Side-chain changes in a minibinder against an MqsR family toxin

The target is an MqsR family toxin from a type II toxin-antitoxin system of Gammaproteobacteria.

Target sequence: MGFKDVKSQVITCLENGSYDHEIREKIDVKNLFQCGQLNDDEVIELIRQTRGNEYEYSPHHQAPTIDVHVLKPFKNGKRWYIKFYFIEPDAMFISVHESGV

Starting binder sequence: SEQEERDKVELIFVALALVPEEVEAAGPSESEENVQRILSRVKARAVRIMQERGAVFSEETLARKVQRLIDSGFLVSVVYHMQRRLARRLAQ

A model of the two together, with the target as the first chain:
Amino acid sequence: MGFKDVKSQVITCLENGSYDHEIREKIDVKNLFQCGQLNDDEVIELIRQTRGNEYEYSPHHQAPTIDVHVLKPFKNGKRWYIKFYFIEPDAMFISVHESGV
Amino acid sequence: SEQEERDKVELIFVALALVPEEVEAAGPSESEENVQRILSRVKARAVRIMQERGAVFSEETLARKVQRLIDSGFLVSVVYHMQRRLARRLAQ
């Protein structure tokens, strides 16, 4: 699956409410989407702004057959870090936070 | 070995495939009791299925591998997600 398809699919998931959040260890609080500091539309905007050279993927740590998609858009002087994977037909978000500038 | 890697991968797919079945059977309640019942059944059934398929790992090793998926929060996340998906379906 290429980046264009990944972007389109996760935006569709967000628009349809077909998404959820992975439970992480309690110390990892860097999912601003899960905690409500960003809404769906704000996350969609960050994803739309992500360029191909700001995208990468890696195997899921616990389930290596699942690709984890990492988007690093730059917006308003800040680098963002958005990490998710798919469990068809839904998206599962791991991280949504600023990673600094 | 190549067979060990295949069995590790298959265990993950088997466990994931069992989650929707066990969520359907137990219902969408996110109570600690219900979630633990679902996870316990997924673990037990995944181990039995892998043994029936001739996995190279012992029963104890298979159970430990599933337990790591639970302890990491990964399998718990999938259970909660499937429970919410079920709850939305039943509300329609």

All structures here are modeled, and the effects on binding are computed estimates that no experiment has tested.

Round 1 changes the binder's phenylalanine 74 to arginine, and the variant is predicted to bind far more weakly. In helix 4, Phe74 nestles against the target's His60, Gln62, Ala63, Ile66 and Tyr85, whereas the arginine variant has no reliable placement on the target. A flexible, charged side chain is probably a poor substitute for a ring on this partly nonpolar patch. The starting design remains the parent sequence, the best so far, which is replaced only when a variant improves on it.

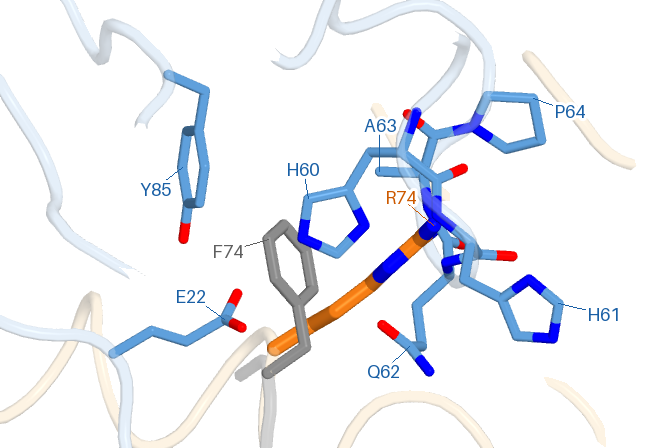
Phenylalanine 74 to arginine, overlaid on the parent's pose near target His60, Ala63 and Tyr85, with the old side chain gray, the new one orange and target residues blue. Each close-up shows one of several predicted models, with close polar atoms joined by dashes; only those that persist from model to model count as bonds in the text.

Round 2 changes serine 77 to aspartate, a predicted loss. Ser77, also in helix 4, rests against target Glu22 and hydrogen bonds to the backbone of Ile23. The variant's binding mode is uncertain, but aspartate would bring a negative charge close to Glu22 and cannot donate a hydrogen bond as serine can.

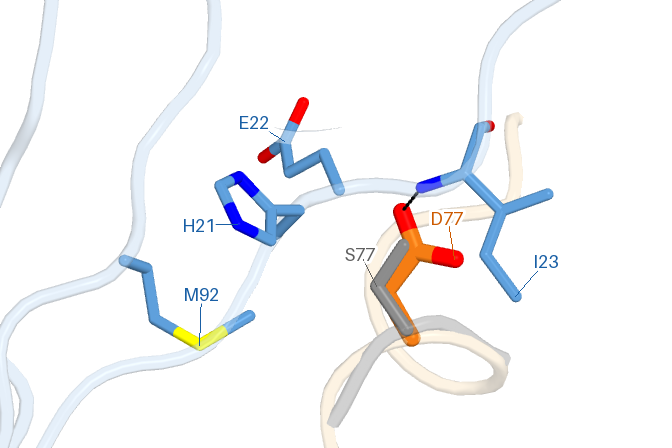
Serine 77 to aspartate, beside target Glu22 and Ile23.

In round 3, glycine 73 to phenylalanine leaves predicted binding about the same. This binder loop position goes from grazing target Ile23 to lying against it. The added contact may be too minor to matter, or may be offset by losing glycine's backbone freedom. The change is not kept.

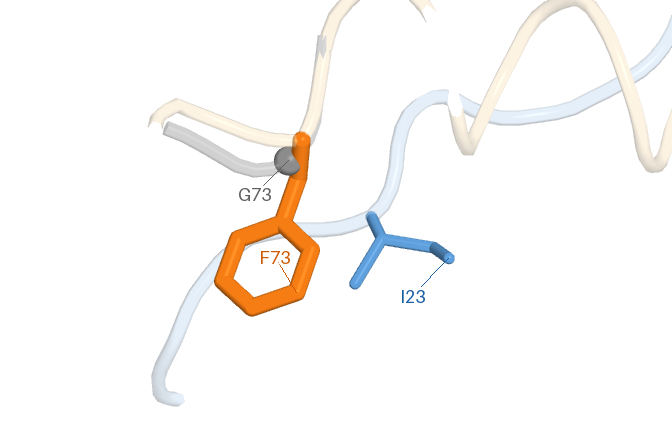
Glycine 73 to phenylalanine, with target Ile23.

Serine 72 to leucine, in round 4, is expected to hurt. Ser72 in helix 3 sits against target Gln62, and with leucine the model finds no dependable arrangement. A larger, nonpolar side chain may fit poorly beside that polar residue.

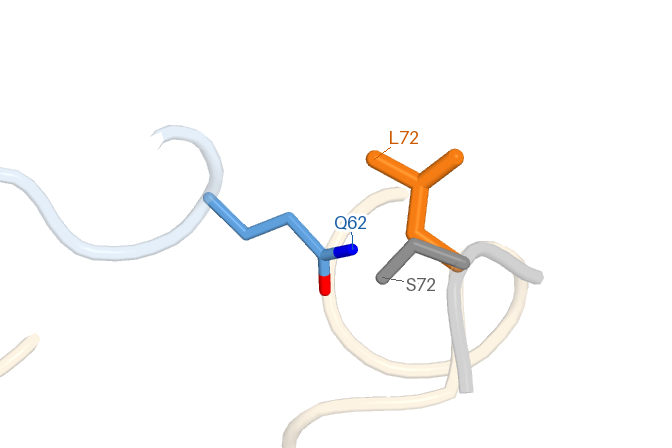
Serine 72 to leucine, next to target Gln62.

Round 5 combines valine 78 to alanine with arginine 85 to leucine, and the calculation strongly disfavors the pair. In the parent's helix 4, Val78 touches target Ile87 and Arg85 forms a salt bridge with target Asp90. The variant cannot be placed with confidence. Alanine offers less nonpolar surface and leucine has no charge to pair with Asp90, so either change could be responsible.

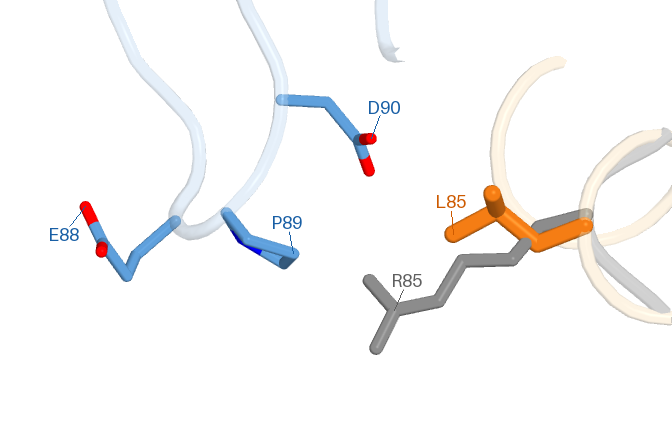
Arginine 85 to leucine, overlaid on the parent's pose near target Pro89 and Asp90.

With serine 77 to tryptophan, the round 6 variant is expected to be a weaker binder. No trustworthy complex emerges. Tryptophan lacks the hydroxyl that presumably bonds to the backbone of target Ile23, and its bulk may be hard to fit beside Glu22.

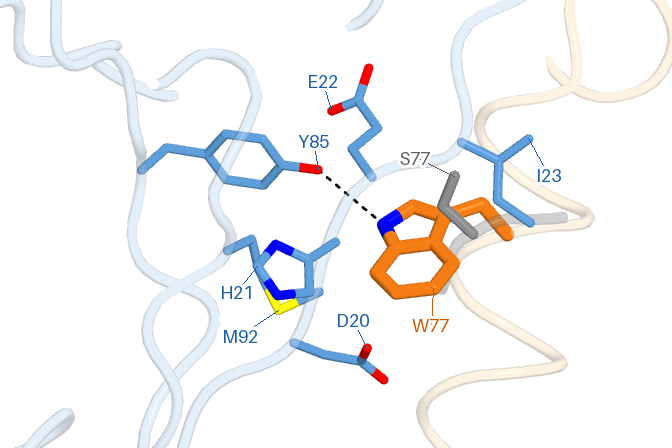
Serine 77 to tryptophan, among target Glu22, Ile23, Tyr85 and Met92.

Round 7 changes serine 77 to leucine and arginine 84 to histidine, and the result is predicted to bind more weakly. Its position on the target is unresolved. Leucine's side chain cannot hydrogen bond to target Ile23, and the shorter, mostly neutral histidine is unlikely to keep the salt bridge from helix 4 to target Asp20. The two effects cannot be separated here.

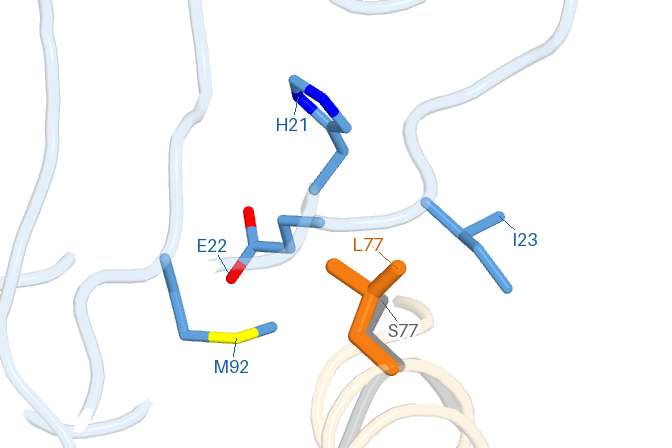
Serine 77 to leucine, overlaid on the parent's pose by target Glu22 and Ile23.

Valine 76 to glutamate, in round 8, makes no appreciable difference to the prediction. Val76 in helix 4 only brushes target Ile23, while glutamate makes fuller contact, presumably through its methylene groups. As at binder position 73, more contact with Ile23 brings no evident benefit, and the parent sequence stays as it is.

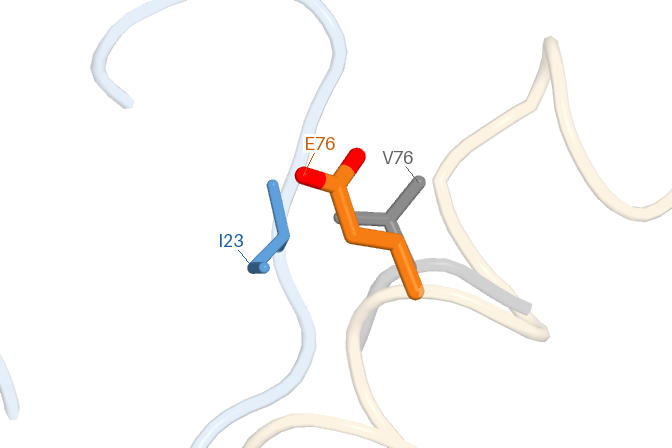
Valine 76 to glutamate, with target Ile23.

Round 9 combines valine 9 to tyrosine with arginine 85 to lysine, for a predicted gain. In helix 1, Val9 touches only target Thr65, while the larger tyrosine also reaches Pro64. Lys85 keeps the salt bridge to target Asp90 and now lies against that residue as well. Aromatic rings often stack well on proline, but the closer fit of lysine could matter just as much. Both changes enter the parent sequence.

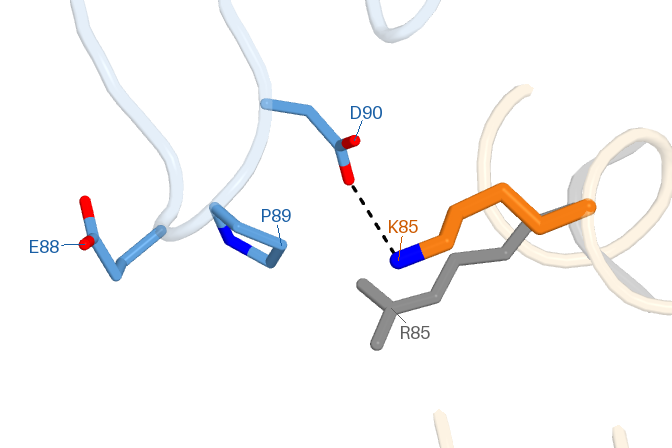
Arginine 85 to lysine, near target Glu88, Pro89 and Asp90.

In round 10, serine 77 to phenylalanine is expected to hurt badly. The parent's contacts with target Glu22 and Ile23 give way to a complex too uncertain to interpret. Like the earlier replacements here, phenylalanine removes the small hydroxyl group, which suggests a shared cause.

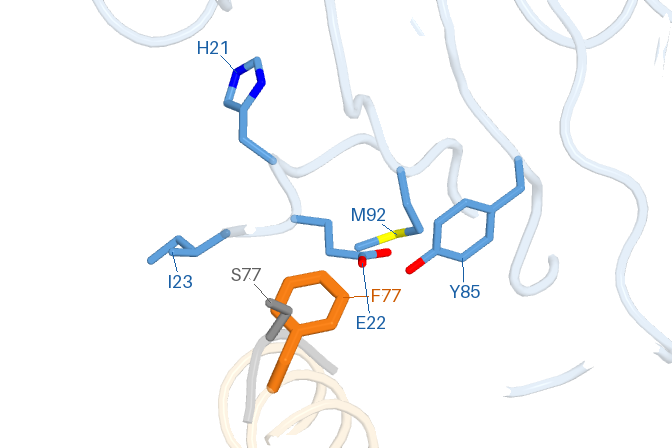
Serine 77 to phenylalanine, among target Glu22, Ile23 and Tyr85.

Round 11 changes isoleucine 12 to methionine and arginine 84 to methionine, a large predicted loss. Ile12 in helix 1 rests on target Ala63, and Arg84 pairs with target Asp20. The variant has no convincing docked structure. Methionine cannot form the salt bridge at 84, and it is more flexible than the branched isoleucine at 12, so both changes may contribute.

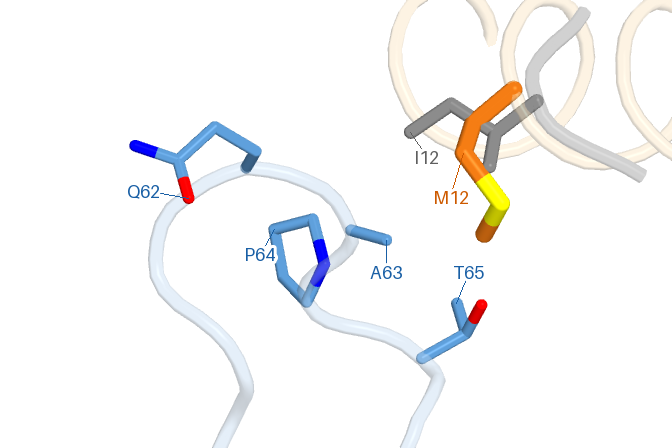
Isoleucine 12 to methionine, beside target Ala63, Pro64 and Thr65.

With lysine 8 to phenylalanine, the round 12 variant is predicted to bind much more tightly. Lys8 in helix 1 makes no lasting contact, whereas Phe8 lies against target Pro64. Elsewhere, binder Ile12 gains contact with Pro64 and binder Leu16 with target Ile87, while binder Phe74 loses touch with target Gln62. The ring probably covers the proline's nonpolar face and helps seat the rest of helix 1. Phe8 joins the parent sequence.

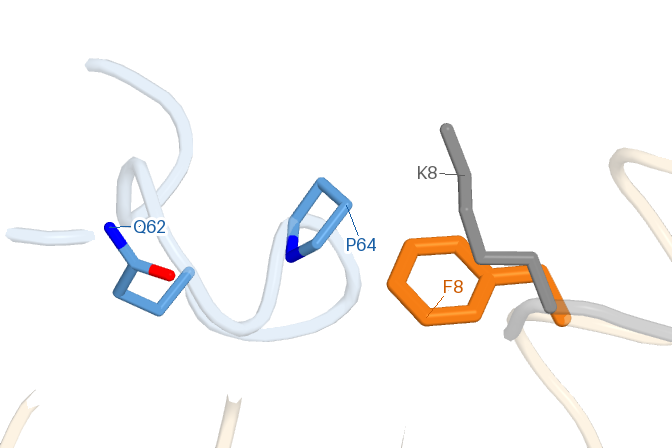
Lysine 8 to phenylalanine, with target Gln62 and Pro64.

Histidine 81 to tryptophan, in round 13, is strongly disfavored by the calculation. From helix 4, His81 hydrogen bonds to target Asp20 and Asp90 and fits against both and Met92. Tryptophan spreads farther, onto target Ser18 and Tyr19, but loses the bond to Asp20. The binder's Ile12 and Leu16 also lose their new contacts with Pro64 and Ile87. Bridging the aspartates appears to be worth more than covering extra surface.

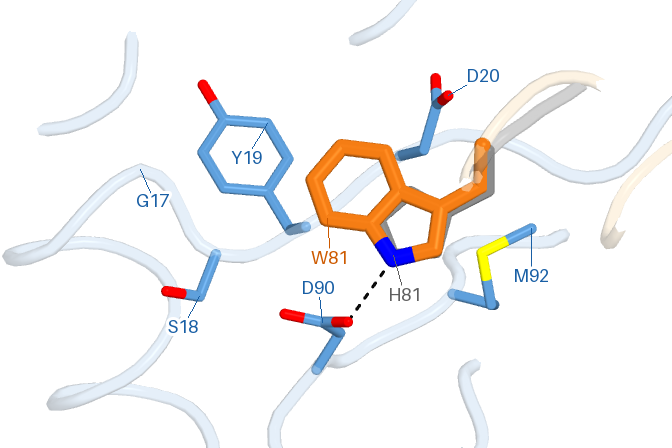
Histidine 81 to tryptophan, among target Ser18, Tyr19, Asp20, Asp90 and Met92.

Round 14 pairs leucine 16 to phenylalanine with histidine 81 to lysine, giving what is expected to be a far weaker binder. The model settles on no clear binding mode. Lysine's charge suits target Asp20 and Asp90, but it may not reproduce the geometry of histidine's hydrogen bonds. Phenylalanine in helix 1 could also crowd target Ile87.

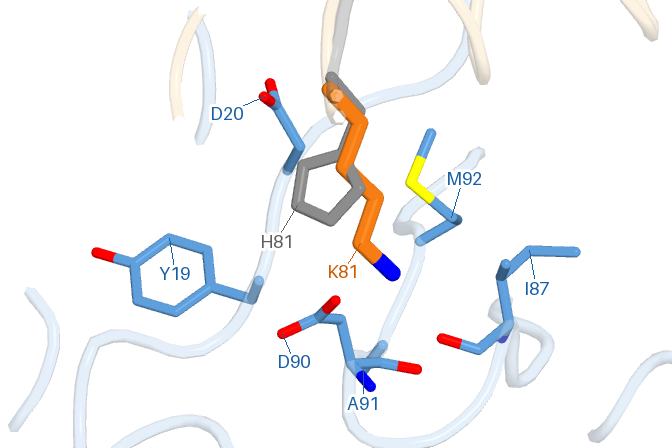
Histidine 81 to lysine, overlaid on the parent's pose near target Asp20, Asp90 and Met92.

Round 15 changes serine 77 to alanine and tyrosine 80 to methionine, and the predicted loss is large. Along helix 4, Ala77 still meets target Glu22, Met80 takes over tyrosine's contact with target Ile23, and Arg84 adds contact with target Asp20. The hydrogen bond to the Ile23 backbone is gone, however. This fits a need for serine's hydroxyl as well as its small size, though losing the tyrosine ring may share the blame.

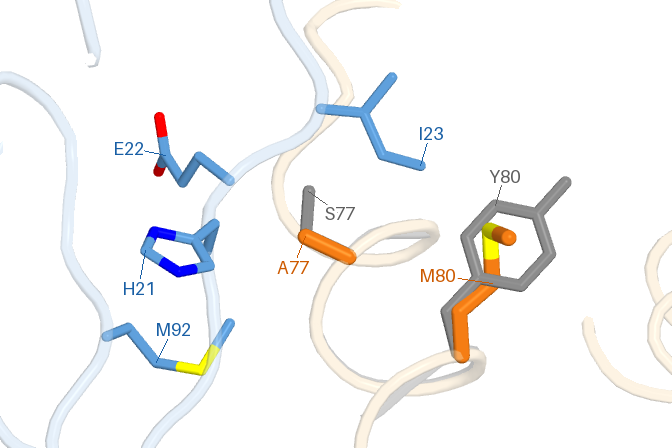
Serine 77 to alanine and tyrosine 80 to methionine, by target Glu22 and Ile23.

In round 16, phenylalanine 13 to threonine is expected to help. Phe13 in helix 1 touches target Thr65 in the starting design but has no persistent contact in the current parent, and threonine only skims Thr65. The contacts do not explain the gain, although shedding a large, idle nonpolar group might play a part. Thr13 is carried into the parent sequence.

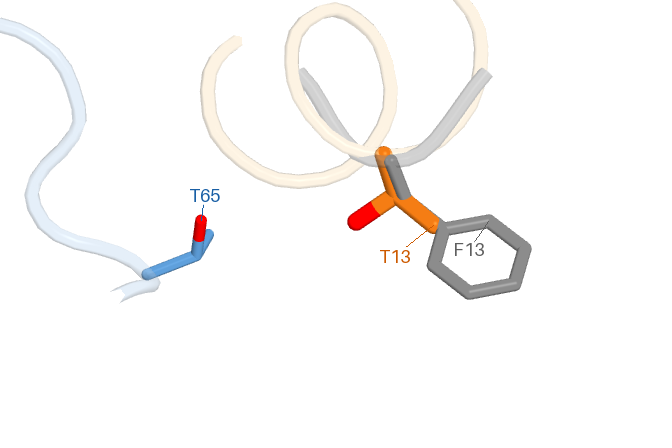
Phenylalanine 13 to threonine, with target Thr65.

Arginine 68 to glutamine, in round 17, is predicted to be roughly neutral. Arg68 in helix 3 has only a glancing contact with target Gln62, and glutamine has no consistent partner on the target. The position seems peripheral, and the parent sequence keeps arginine.

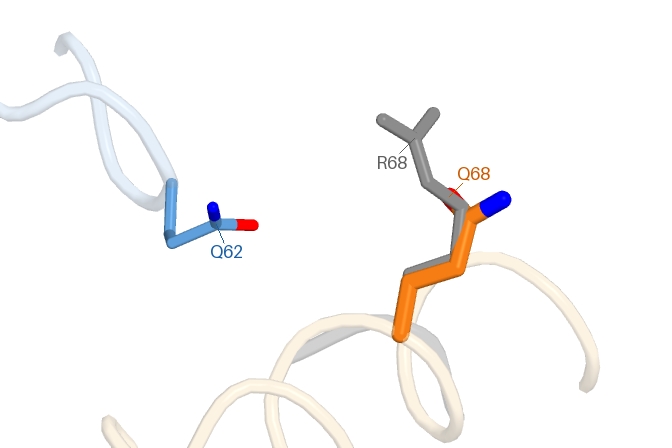
Arginine 68 to glutamine, near target Gln62.

Round 18 combines phenylalanine 74 to asparagine with tyrosine 80 to methionine, and the variant is predicted to bind much more weakly. Its placement is unreliable. A small polar amide probably cannot fill the ring's place among target His60, Ala63, Ile66 and Tyr85, in keeping with round 1. Methionine may also be a poorer partner than tyrosine for target Ile23, though that change is never tested alone.

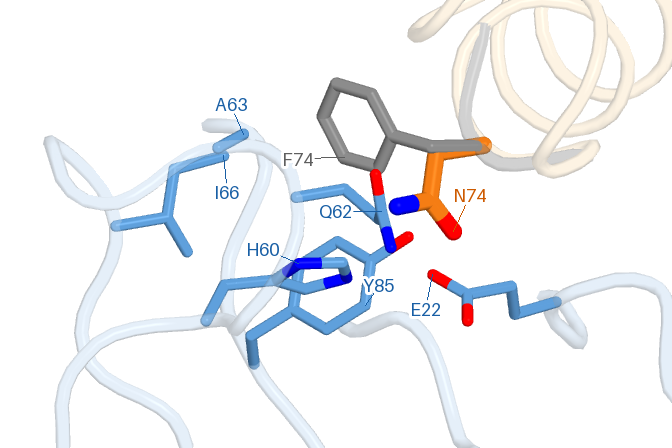
Phenylalanine 74 to asparagine, overlaid on the parent's pose among target His60, Ala63, Ile66 and Tyr85.

Round 19 changes isoleucine 12 to leucine and histidine 81 to asparagine, a pair the calculation heavily disfavors. Leu12 preserves the contacts with target Ala63 and Pro64. Asn81 still bonds to target Asp90 and touches Met92, but no longer reaches Asp20. Binder Lys85 gains hydrogen bonds to the target backbone at Ile87 and Glu88 and a contact with Pro89, yet these do not compensate. The broken link to Asp20 is the likelier cause, as in round 13, but a cost from leucine cannot be excluded.

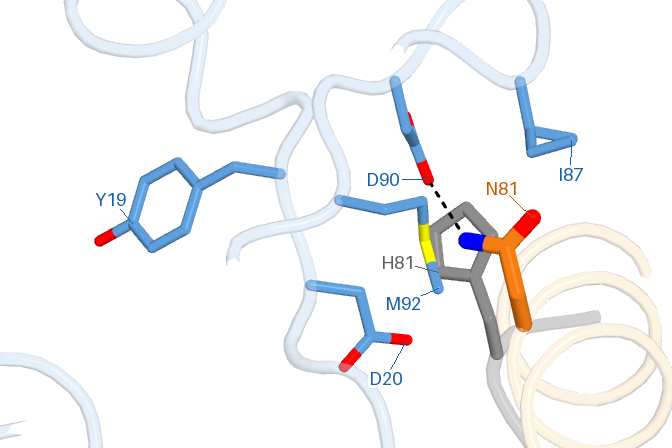
Histidine 81 to asparagine, among target Asp20, Asp90 and Met92.

The best design of the series is the one from round 16, which is expected to be a much stronger binder than the start. It carries lysine 8 to phenylalanine, valine 9 to tyrosine, phenylalanine 13 to threonine and arginine 85 to lysine.

Final binder sequence: SEQEERDFYELITVALALVPEEVEAAGPSESEENVQRILSRVKARAVRIMQERGAVFSEETLARKVQRLIDSGFLVSVVYHMQRKLARRLAQ

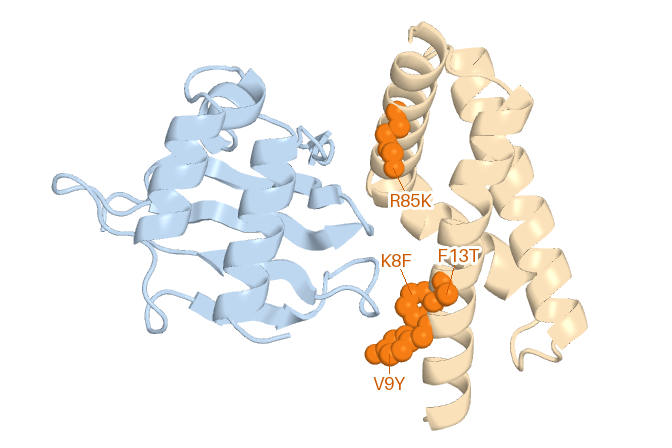
The whole final complex, with the target pale blue, the binder pale orange and the side chains that differ from the start as orange spheres.

Against this target, the predictions favor nonpolar coverage of the loop from His60 to Ile66. On the binder, that means an aromatic ring at 74, set among target His60, Ala63, Ile66 and Tyr85, and another at 8, against target Pro64. Binder Tyr9 and Ile12 extend this coverage, and Leu16 meets target Ile87 on a strand. At binder position 13, which contributes little contact, threonine is preferred to phenylalanine.

The predictions also favor precisely placed polar groups along helix 4. Binder His81 bridges target Asp20 and Asp90, flanked by positive side chains at 84 and 85 that pair with those same acids. Binder Ser77 supplies a small hydrogen-bonding group for the backbone of target Ile23, while Tyr80 lies against that residue. The evidence for binder positions 9, 12, 16, 80, 84 and 85 is less direct, since they change only in pairs.

The calculations argue against a charged or small polar residue at binder position 74, leucine at 72, every tested replacement of Ser77 or His81, and variants that give up a salt bridge. Extra contact with target Ile23 from positions 73 or 76 makes little predicted difference, and new contacts elsewhere do not appear to repay the loss of a well-placed hydrogen bond.